# Recognition of a PepSY-like protein by a nanobody

The target was a PepSY-like beta-lactamase-inhibitor protein from Sphingobacteriaceae, and the binder was a nanobody of 118 residues.

Target sequence: MKTYILAAAALLTFTGISTVKAAETKTPLTLTISADSTQKVPVKLEELPAPVTATLKADAYKDWTATTAFLVTAADKSQYYQIDVKKGTEKAFIKINKDGVVVQ

Starting nanobody: QVQLVESGGGLVQPGGSLRLSCAASGFTFSNYNMNWYRQVPGQGLEWVTSISVVGNTAYADSVKGRFTVSRDNPKSTVSLQMNSLKPEDTGVYYCMAQGPFNNADFHWGQGTQVTVSS

Predicted starting complex, target first:
Amino acid sequence: MKTYILAAAALLTFTGISTVKAAETKTPLTLTISADSTQKVPVKLEELPAPVTATLKADAYKDWTATTAFLVTAADKSQYYQIDVKKGTEKAFIKINKDGVVVQ
Amino acid sequence: QVQLVESGGGLVQPGGSLRLSCAASGFTFSNYNMNWYRQVPGQGLEWVTSISVVGNTAYADSVKGRFTVSRDNPKSTVSLQMNSLKPEDTGVYYCMAQGPFNNADFHWGQGTQVTVSS
């Protein structure tokens, strides 16, 4: 069997959980657990970059309607837009960076 | 049956050029976003470049200005022109086809070896 290279993309969803305890004491440094470094921020569809909009107008997407969009910042600080789309009751999503290319 | 077949790899001296090609069959090529990845011996995959269904491109910083990706939908091919090659460009280059959605519709080629050696 031929060995295929897998894209190593580990994305962590930001949960927004923040736990602070008045500890004893120790040090304030003992407190932090951030399990999630991925952040999603809602963005307006009309504010998507032109290369993203151009890709979404391709024939491959012509029957799909964009519903919501997010600017996602991954743990490695790279950014992409997540675009949620629907066709009737079918749902899908696309990850597209600011240059209009689909990313993993 | 889906196939992606890379070709055009070989041995070249630093500063030289190669043109890789990836021939696709078994799917509607124009609906797929196309990608080049490489694997350096002893390392994981590195993304090199992508070209969208409408021809938008993006490049890894390490190859910007030296590499150019293009696609020919009537011929179902994607190409990678590699100029000003460096020893660190040595690796196995893989073509990858990503469907229109990120729902895990993707296919990989078998790879072609590129060796840049003085």

The site on the target combined a helical stretch, including Ala54, Thr55, Leu56, Ala60 and Tyr61, with the strand residues Val85, Ala92, Phe93 and Ile94. Loops supplied Ala58, Trp64 and a segment from Asp99 to Gln104. Numbering is sequential along each chain and follows no antibody scheme.

All structures here were computed, so every effect on binding is a prediction and not a measurement. Each mutant was made from the working design, the best nanobody up to that point, and compared with it.

## Ser52Arg

Following Ser52Arg, predicted binding was greatly reduced. Ser52, in the binder's CDR2, had hydrogen-bonded to target Thr55 and rested against target Val101. The mutant could not be placed reliably on the target, perhaps because a long, charged arginine did not fit where serine had. The starting nanobody remained the working design.

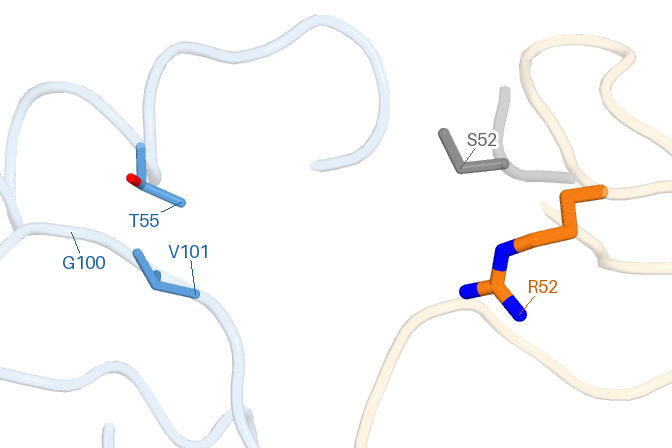
Ser52Arg near target Thr55, Gly100 and Val101, with the old side chain gray, the new one orange and target residues blue. Only one of the repeated predictions is pictured each time, with dashes for its possible hydrogen bonds; the text goes by what most predictions agree on, which may be fewer bonds.

## Ser50Met/Phe101Leu/Asn102Gly

Given Ser50Met/Phe101Leu/Asn102Gly, the binder was expected to bind far worse, and no dependable complex emerged. Its Ser50 had touched target Val101. In CDR3, Phe101 had lain among target Tyr61, Trp64, Val85, Ala92 and Ile94, while Asn102 had paired backbone to backbone with target Phe93. Losing the ring or loosening that pairing could each have been costly, but their effects were not separated.

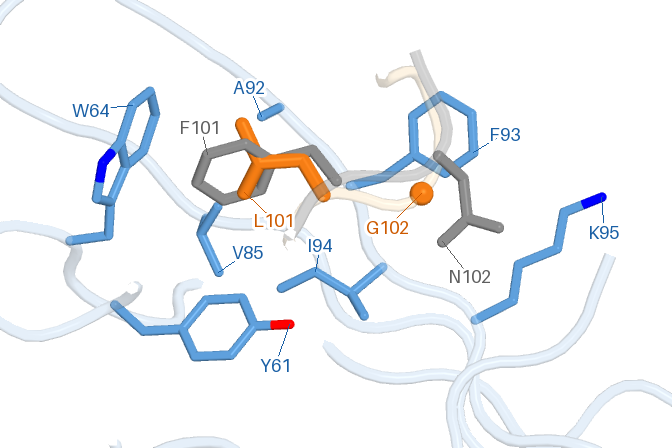
Phe101Leu and Asn102Gly laid onto the earlier pose, near target Tyr61, Trp64, Phe93 and Ile94.

## Asn33Gln/Val54Leu/Ala58Gly

With Asn33Gln/Val54Leu/Ala58Gly, computed affinity improved. In CDR1, the longer Gln33 kept asparagine's contact with target Val102 and added a hydrogen bond to its backbone. In CDR2, Leu54 covered target Ala54, Thr55 and Ala58, as valine had, while Gly58 all but lost contact with target Val101.

The nanobody shifted, and its Asn56 exchanged a hydrogen bond to the backbone of target Pro51 for one to that of Asp99. No single mutation could be credited from this comparison, and all three entered the working design.

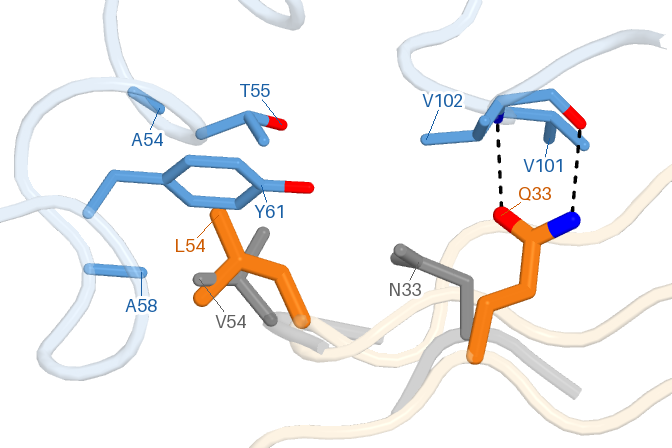
Val54Leu and Asn33Gln with target Ala54, Thr55, Ala58 and Val102.

## Ser52Asp/Leu54Tyr/Asn102Phe

Ser52Asp/Leu54Tyr/Asn102Phe sharply weakened predicted affinity, leaving the binding mode unresolved. The mutations put a charge where binder Ser52 had grazed target Gly100 and Val101, and a ring where Leu54 had met the helix. They also removed the Asn102 amide, which had bonded to the backbone of target Lys95 and Val103. Any of these could have contributed.

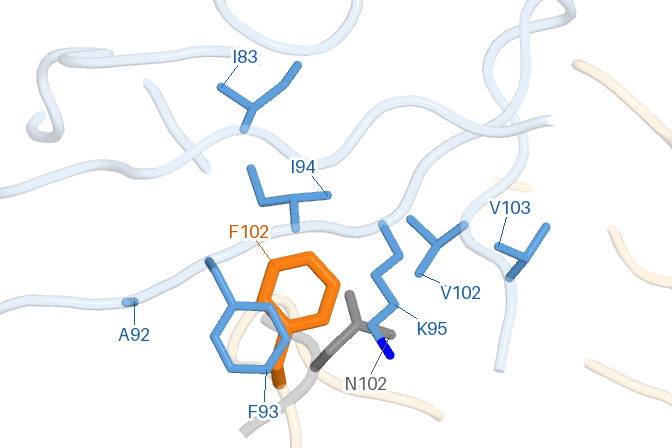
Asn102Phe laid onto the earlier pose, near target Phe93, Ile94, Lys95 and Val103.

## Phe101Tyr

The Phe101Tyr mutant outperformed the working design in predicted binding. The new tyrosine retained contact with target Tyr61, Trp64, Val85 and Ile94, gave up Ala92, and reached Leu56 and Phe93. It also hydrogen-bonded to the backbone of target Tyr61, while binder Pro100 lost its own bond to that residue as the pose adjusted.

Tyrosine probably suited this hydrophobic cluster because it preserved the ring and offered a hydroxyl to a nearby polar group. The mutation was carried forward.

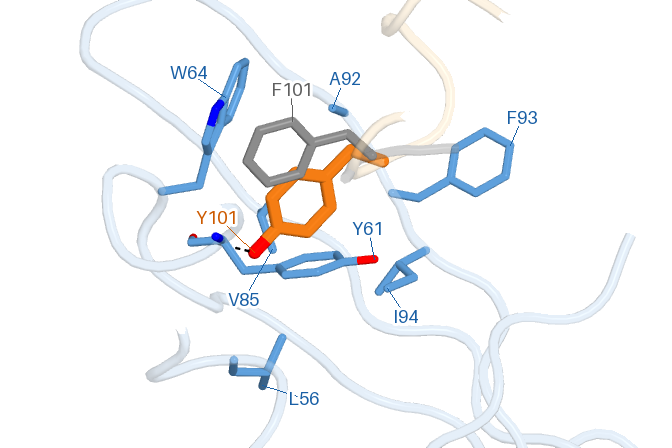
Phe101Tyr, with the old binder laid onto the new pose, among target Leu56, Tyr61, Trp64, Val85 and Ile94.

## Pro100Gly

Pro100Gly gave a much worse binder by prediction. Proline in CDR3 had sat against target Ala60 and Tyr61, whereas glycine only brushed Tyr61 and Ile94. The pose moved, and binder Tyr101 lost target Leu56. Proline may have provided both a nonpolar surface and a rigid backbone that positioned the neighboring ring.

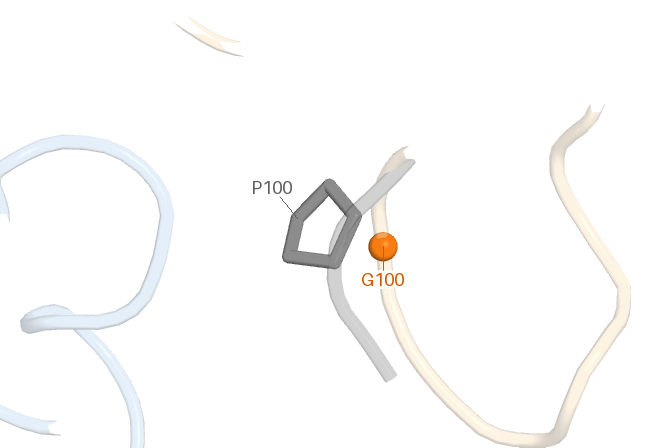
Pro100Gly, with the old binder laid onto the new pose.

## Pro100Arg/Tyr101Ala/Asn102Arg

After Pro100Arg/Tyr101Ala/Asn102Arg, modeled binding fell steeply and no credible arrangement was found. The original CDR3 residues had spanned the target from Ala60 and Tyr61 to Phe93. Reducing the central ring to a methyl group between two arginines probably suited this largely nonpolar surface poorly.

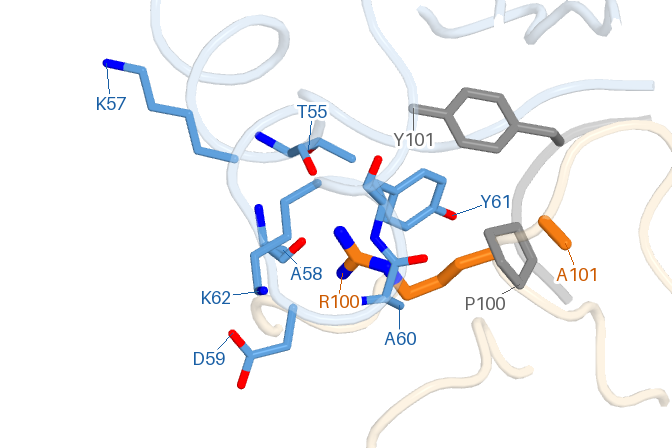
Tyr101Ala and Pro100Arg laid onto the earlier pose, near target Asp59, Ala60, Tyr61 and Lys62.

## Gln33Glu

A binder carrying Gln33Glu was expected to bind far less well, and its position on the target was uncertain. Gln33 had hydrogen-bonded to the backbone of target Val102. Glutamate has almost the same shape but cannot normally donate a hydrogen bond, so it may have lost that link while bringing a charge against a nonpolar side chain.

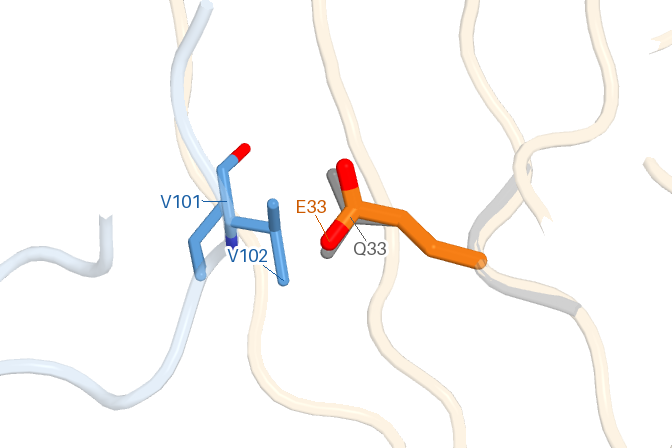
Gln33Glu laid onto the earlier pose, beside target Val101 and Val102.

## Leu54Val

For the reversion Leu54Val, computed affinity worsened greatly. Valine still touched target Ala54 and Ala58 and added Thr55, so its own contacts did not explain the loss. However, the pose shifted, and binder Asn56 left target Asp99 for the backbone of Pro51. Leucine's extra length may have held CDR2 at a more favorable distance from the helix.

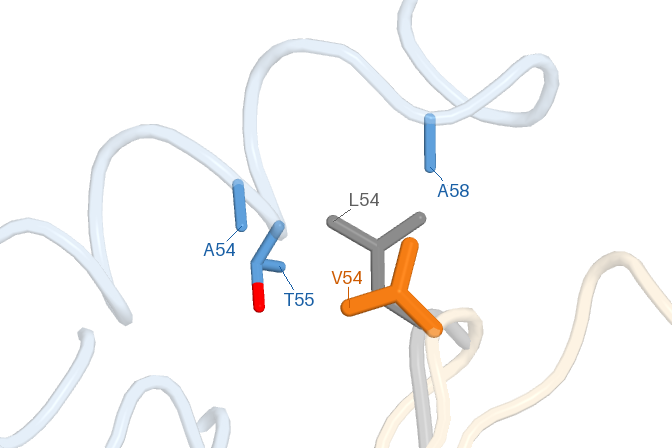
Leu54Val, with the old binder laid onto the new pose, beside target Ala54, Thr55 and Ala58.

## Gln33Met/Ser50Gly/Tyr101Val

Gln33Met/Ser50Gly/Tyr101Val severely weakened predicted affinity, and the complex could not be modeled with confidence. Binder Ser50 had contributed little contact. Methionine, however, could not reproduce the Gln33 hydrogen bond to target Val102, and valine lacked tyrosine's reach across the cluster around target Trp64. Either loss might have been enough.

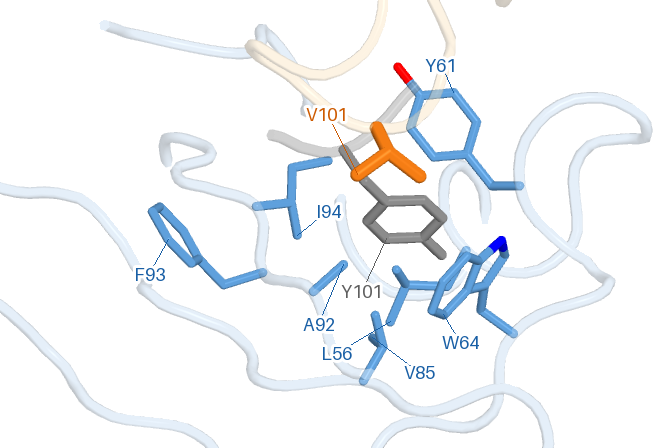
Tyr101Val laid onto the earlier pose, among target Leu56, Tyr61, Trp64 and Val85.

## Asn56Ile

In predicted binding, the Asn56Ile mutant fell far short of the working design and found no settled position. Asn56 in CDR2 had lain against target Asp99 and hydrogen-bonded to its backbone. Isoleucine has no polar group to replace the amide, which suggests that this loop of the target needed a hydrogen-bonding partner.

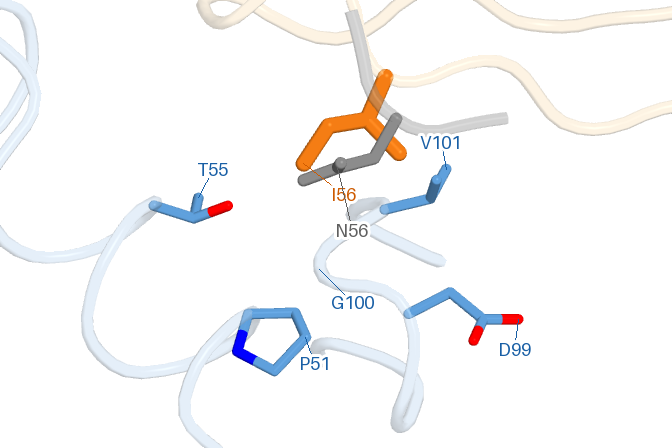
Asn56Ile near target Pro51, Thr55, Asp99 and Gly100.

## Leu54Tyr

Leu54Tyr alone made a far poorer predicted binder, without a trustworthy bound structure. Leucine had fitted against the small side chains of target Ala54 and Ala58, where a rigid phenol ring may have been too bulky. Together with the valine reversion, this pointed to a narrow preference in size and shape.

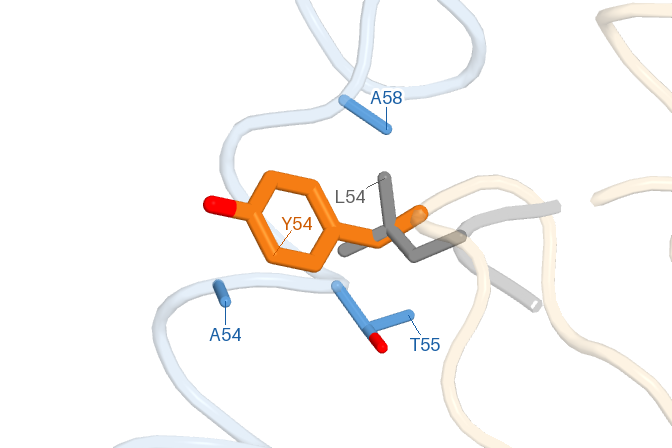
Leu54Tyr beside target Ala54, Thr55 and Ala58.

## Gln33Asn/Gln98Ser/Tyr101Phe

Following Gln33Asn/Gln98Ser/Tyr101Phe, predicted binding was reduced. Binder Asn33 hydrogen-bonded to target Tyr61 instead of the Val102 backbone. In CDR3, Ser98 kept the bond to target Gln104 but lost contact with Val102. Phe101 stayed in the hydrophobic cluster, though without tyrosine's hydrogen bond or its contacts with target Leu56, Phe93 and Ile94. The decline agreed with the earlier preference for tyrosine, although all three mutations may have shared in it.

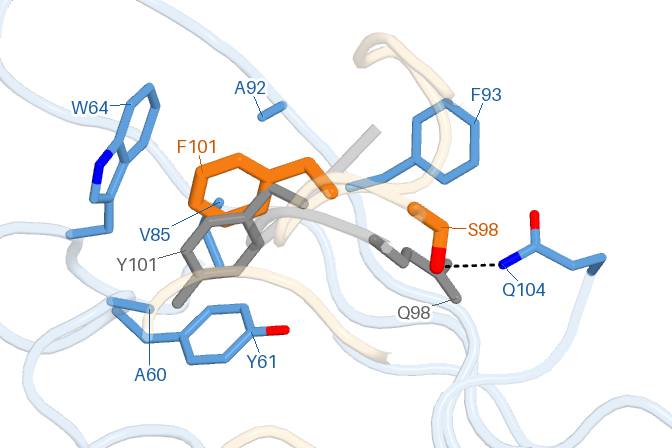
Tyr101Phe and Gln98Ser with target Tyr61, Trp64, Val85 and Gln104.

## Asn102Val

With Asn102Val, the nanobody was expected to bind much worse, and no reliable complex formed. Asn102 had touched target Ala92 and Phe93, bonding to the backbone of the latter through both its main chain and its side chain. Valine could in principle have kept the main-chain pairing, so the missing amide or the added branching probably mattered.

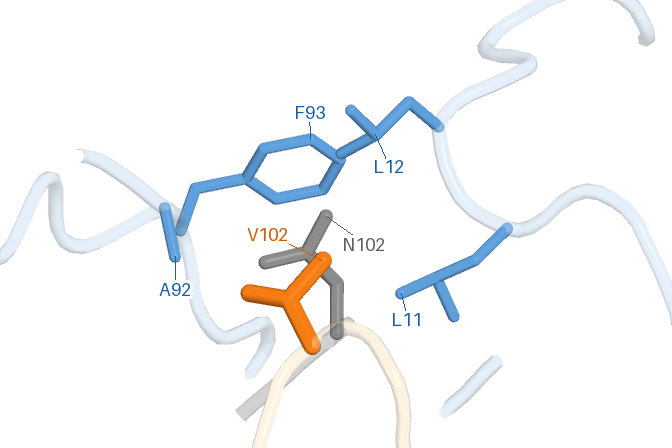
Asn102Val near target Ala92 and Phe93.

## Asn31Leu

Computed affinity dropped sharply with Asn31Leu. In CDR1, leucine kept asparagine's contact with target Ala60 and added Asp59. Yet the nanobody moved, and its Tyr101 lost both target Leu56 and the hydrogen bond to Tyr61. A peripheral contact had apparently been gained at the expense of the central ones.

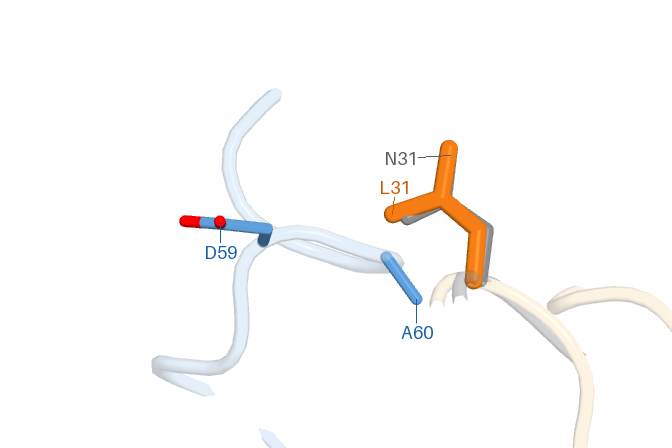
Asn31Leu, with the old binder laid onto the new pose, beside target Asp59 and Ala60.

## Ser50Glu

Ser50Glu greatly weakened predicted affinity and left the pose undetermined. Binder Ser50 had only skimmed target Val101, so lost contact was an unlikely cause. More plausibly, the larger, charged glutamate was hard to accommodate beside that nonpolar residue.

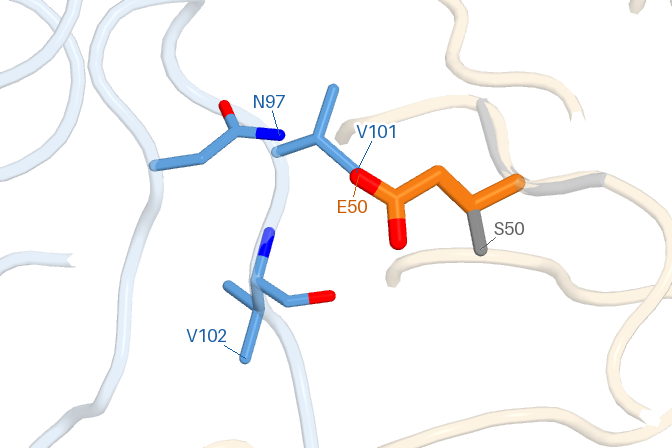
Ser50Glu laid onto the earlier pose, near target Asn97, Val101 and Val102.

## Ser50Tyr/Ser52Gly/Asn102Gln

The Ser50Tyr/Ser52Gly/Asn102Gln mutant badly underperformed the working design in modeled binding and yielded no convincing complex. The binder's two serines had lightly touched target Val101 and Gly100. Tyrosine may have crowded that loop, and glutamine may have carried its amide too far to bond with target Phe93, but neither mutation was tested alone.

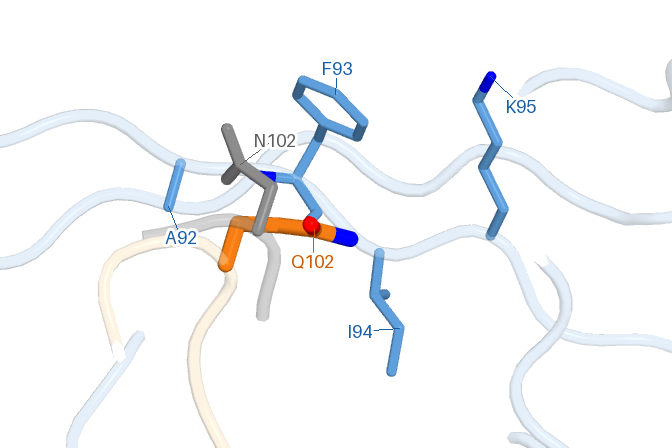
Asn102Gln laid onto the earlier pose, near target Ala92, Phe93, Ile94 and Lys95.

## Met96Gln/Asn102Ala/Phe106Gln

Met96Gln/Asn102Ala/Phe106Gln produced a much weaker predicted binder. In CDR3, Met96 and Phe106 had grazed target Gln104, whereas neither glutamine made a lasting contact. Ala102 preserved the main-chain pairing with target Phe93 but lost the side-chain bond and the contact with Ala92. The pairing alone thus did not rescue this mutant, although the glutamines may also have disturbed the loop.

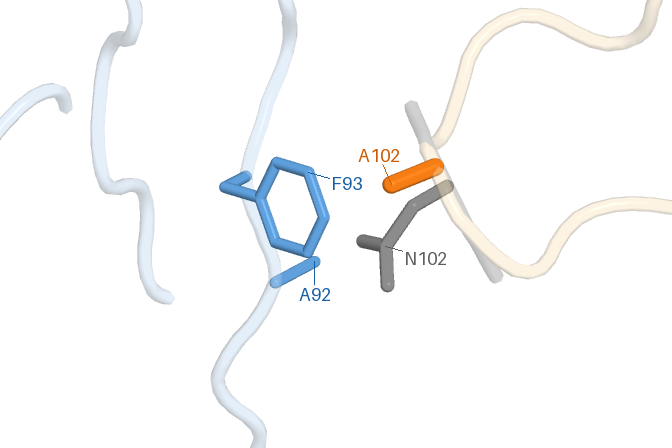
Asn102Ala beside target Ala92 and Phe93.

## Ser50Val/Leu54Ile/Tyr101Trp

After Ser50Val/Leu54Ile/Tyr101Trp, predicted binding was far lower. Binder Val50 pressed more closely on target Val101, and Ile54 left target Ala58 for Pro51 and Thr55 while retaining Ala54. Trp101 occupied the hydrophobic cluster but lacked tyrosine's hydrogen bond and its contacts with target Leu56 and Phe93. Binder Gln98 also lost its bond to target Gln104. The new nonpolar contacts seemingly failed to compensate, though no one mutation could be blamed.

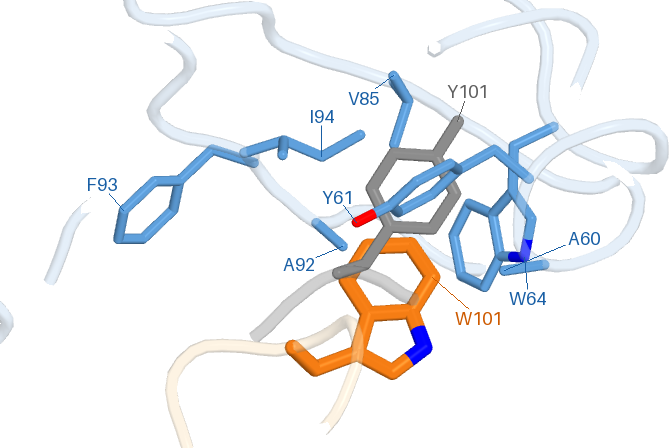
Tyr101Trp among target Tyr61, Trp64, Val85, Ala92 and Ile94.

## The final design

The best design overall carried Asn33Gln/Val54Leu/Ala58Gly/Phe101Tyr. It was predicted to bind far better than the starting nanobody, and its interface was modeled with confidence.

Final nanobody: QVQLVESGGGLVQPGGSLRLSCAASGFTFSNYQMNWYRQVPGQGLEWVTSISVLGNTGYADSVKGRFTVSRDNPKSTVSLQMNSLKPEDTGVYYCMAQGPYNNADFHWGQGTQVTVSS

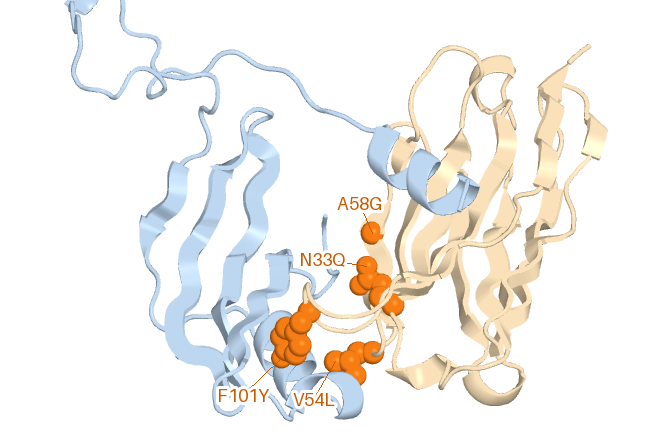
The whole final complex, with the target pale blue, the binder pale orange and side chains that differ from the start as orange spheres.

## What the target wants from a binder

The predictions favored an interface centered on CDR3. Binder position 101 preferred tyrosine, with its ring among target Leu56, Tyr61, Trp64, Val85, Phe93 and Ile94 and a hydrogen bond to the Tyr61 backbone. It was best flanked by a rigid Pro100 against target Ala60 and Tyr61, and by Asn102 bonding to the strand at target Phe93.

Around this center, the models favored neutral amides facing the target's backbone, with binder Gln33 at target Val102 and binder Asn56 at target Asp99. Binder position 54 did best with leucine against target Ala54 and Ala58. The binder's Gln98 bond to target Gln104 and its Gly58 were also retained, though neither was tested alone.

The predictions argued against long, charged side chains at binder positions 50 and 52, glutamate at 33, glycine at 100, valine or tyrosine at 54, and hydrophobic replacements for the asparagines at 31, 56 and 102. Added contact was no guarantee of stronger predicted binding, particularly when it came with a shift away from the hydrogen bonds to the target's backbone.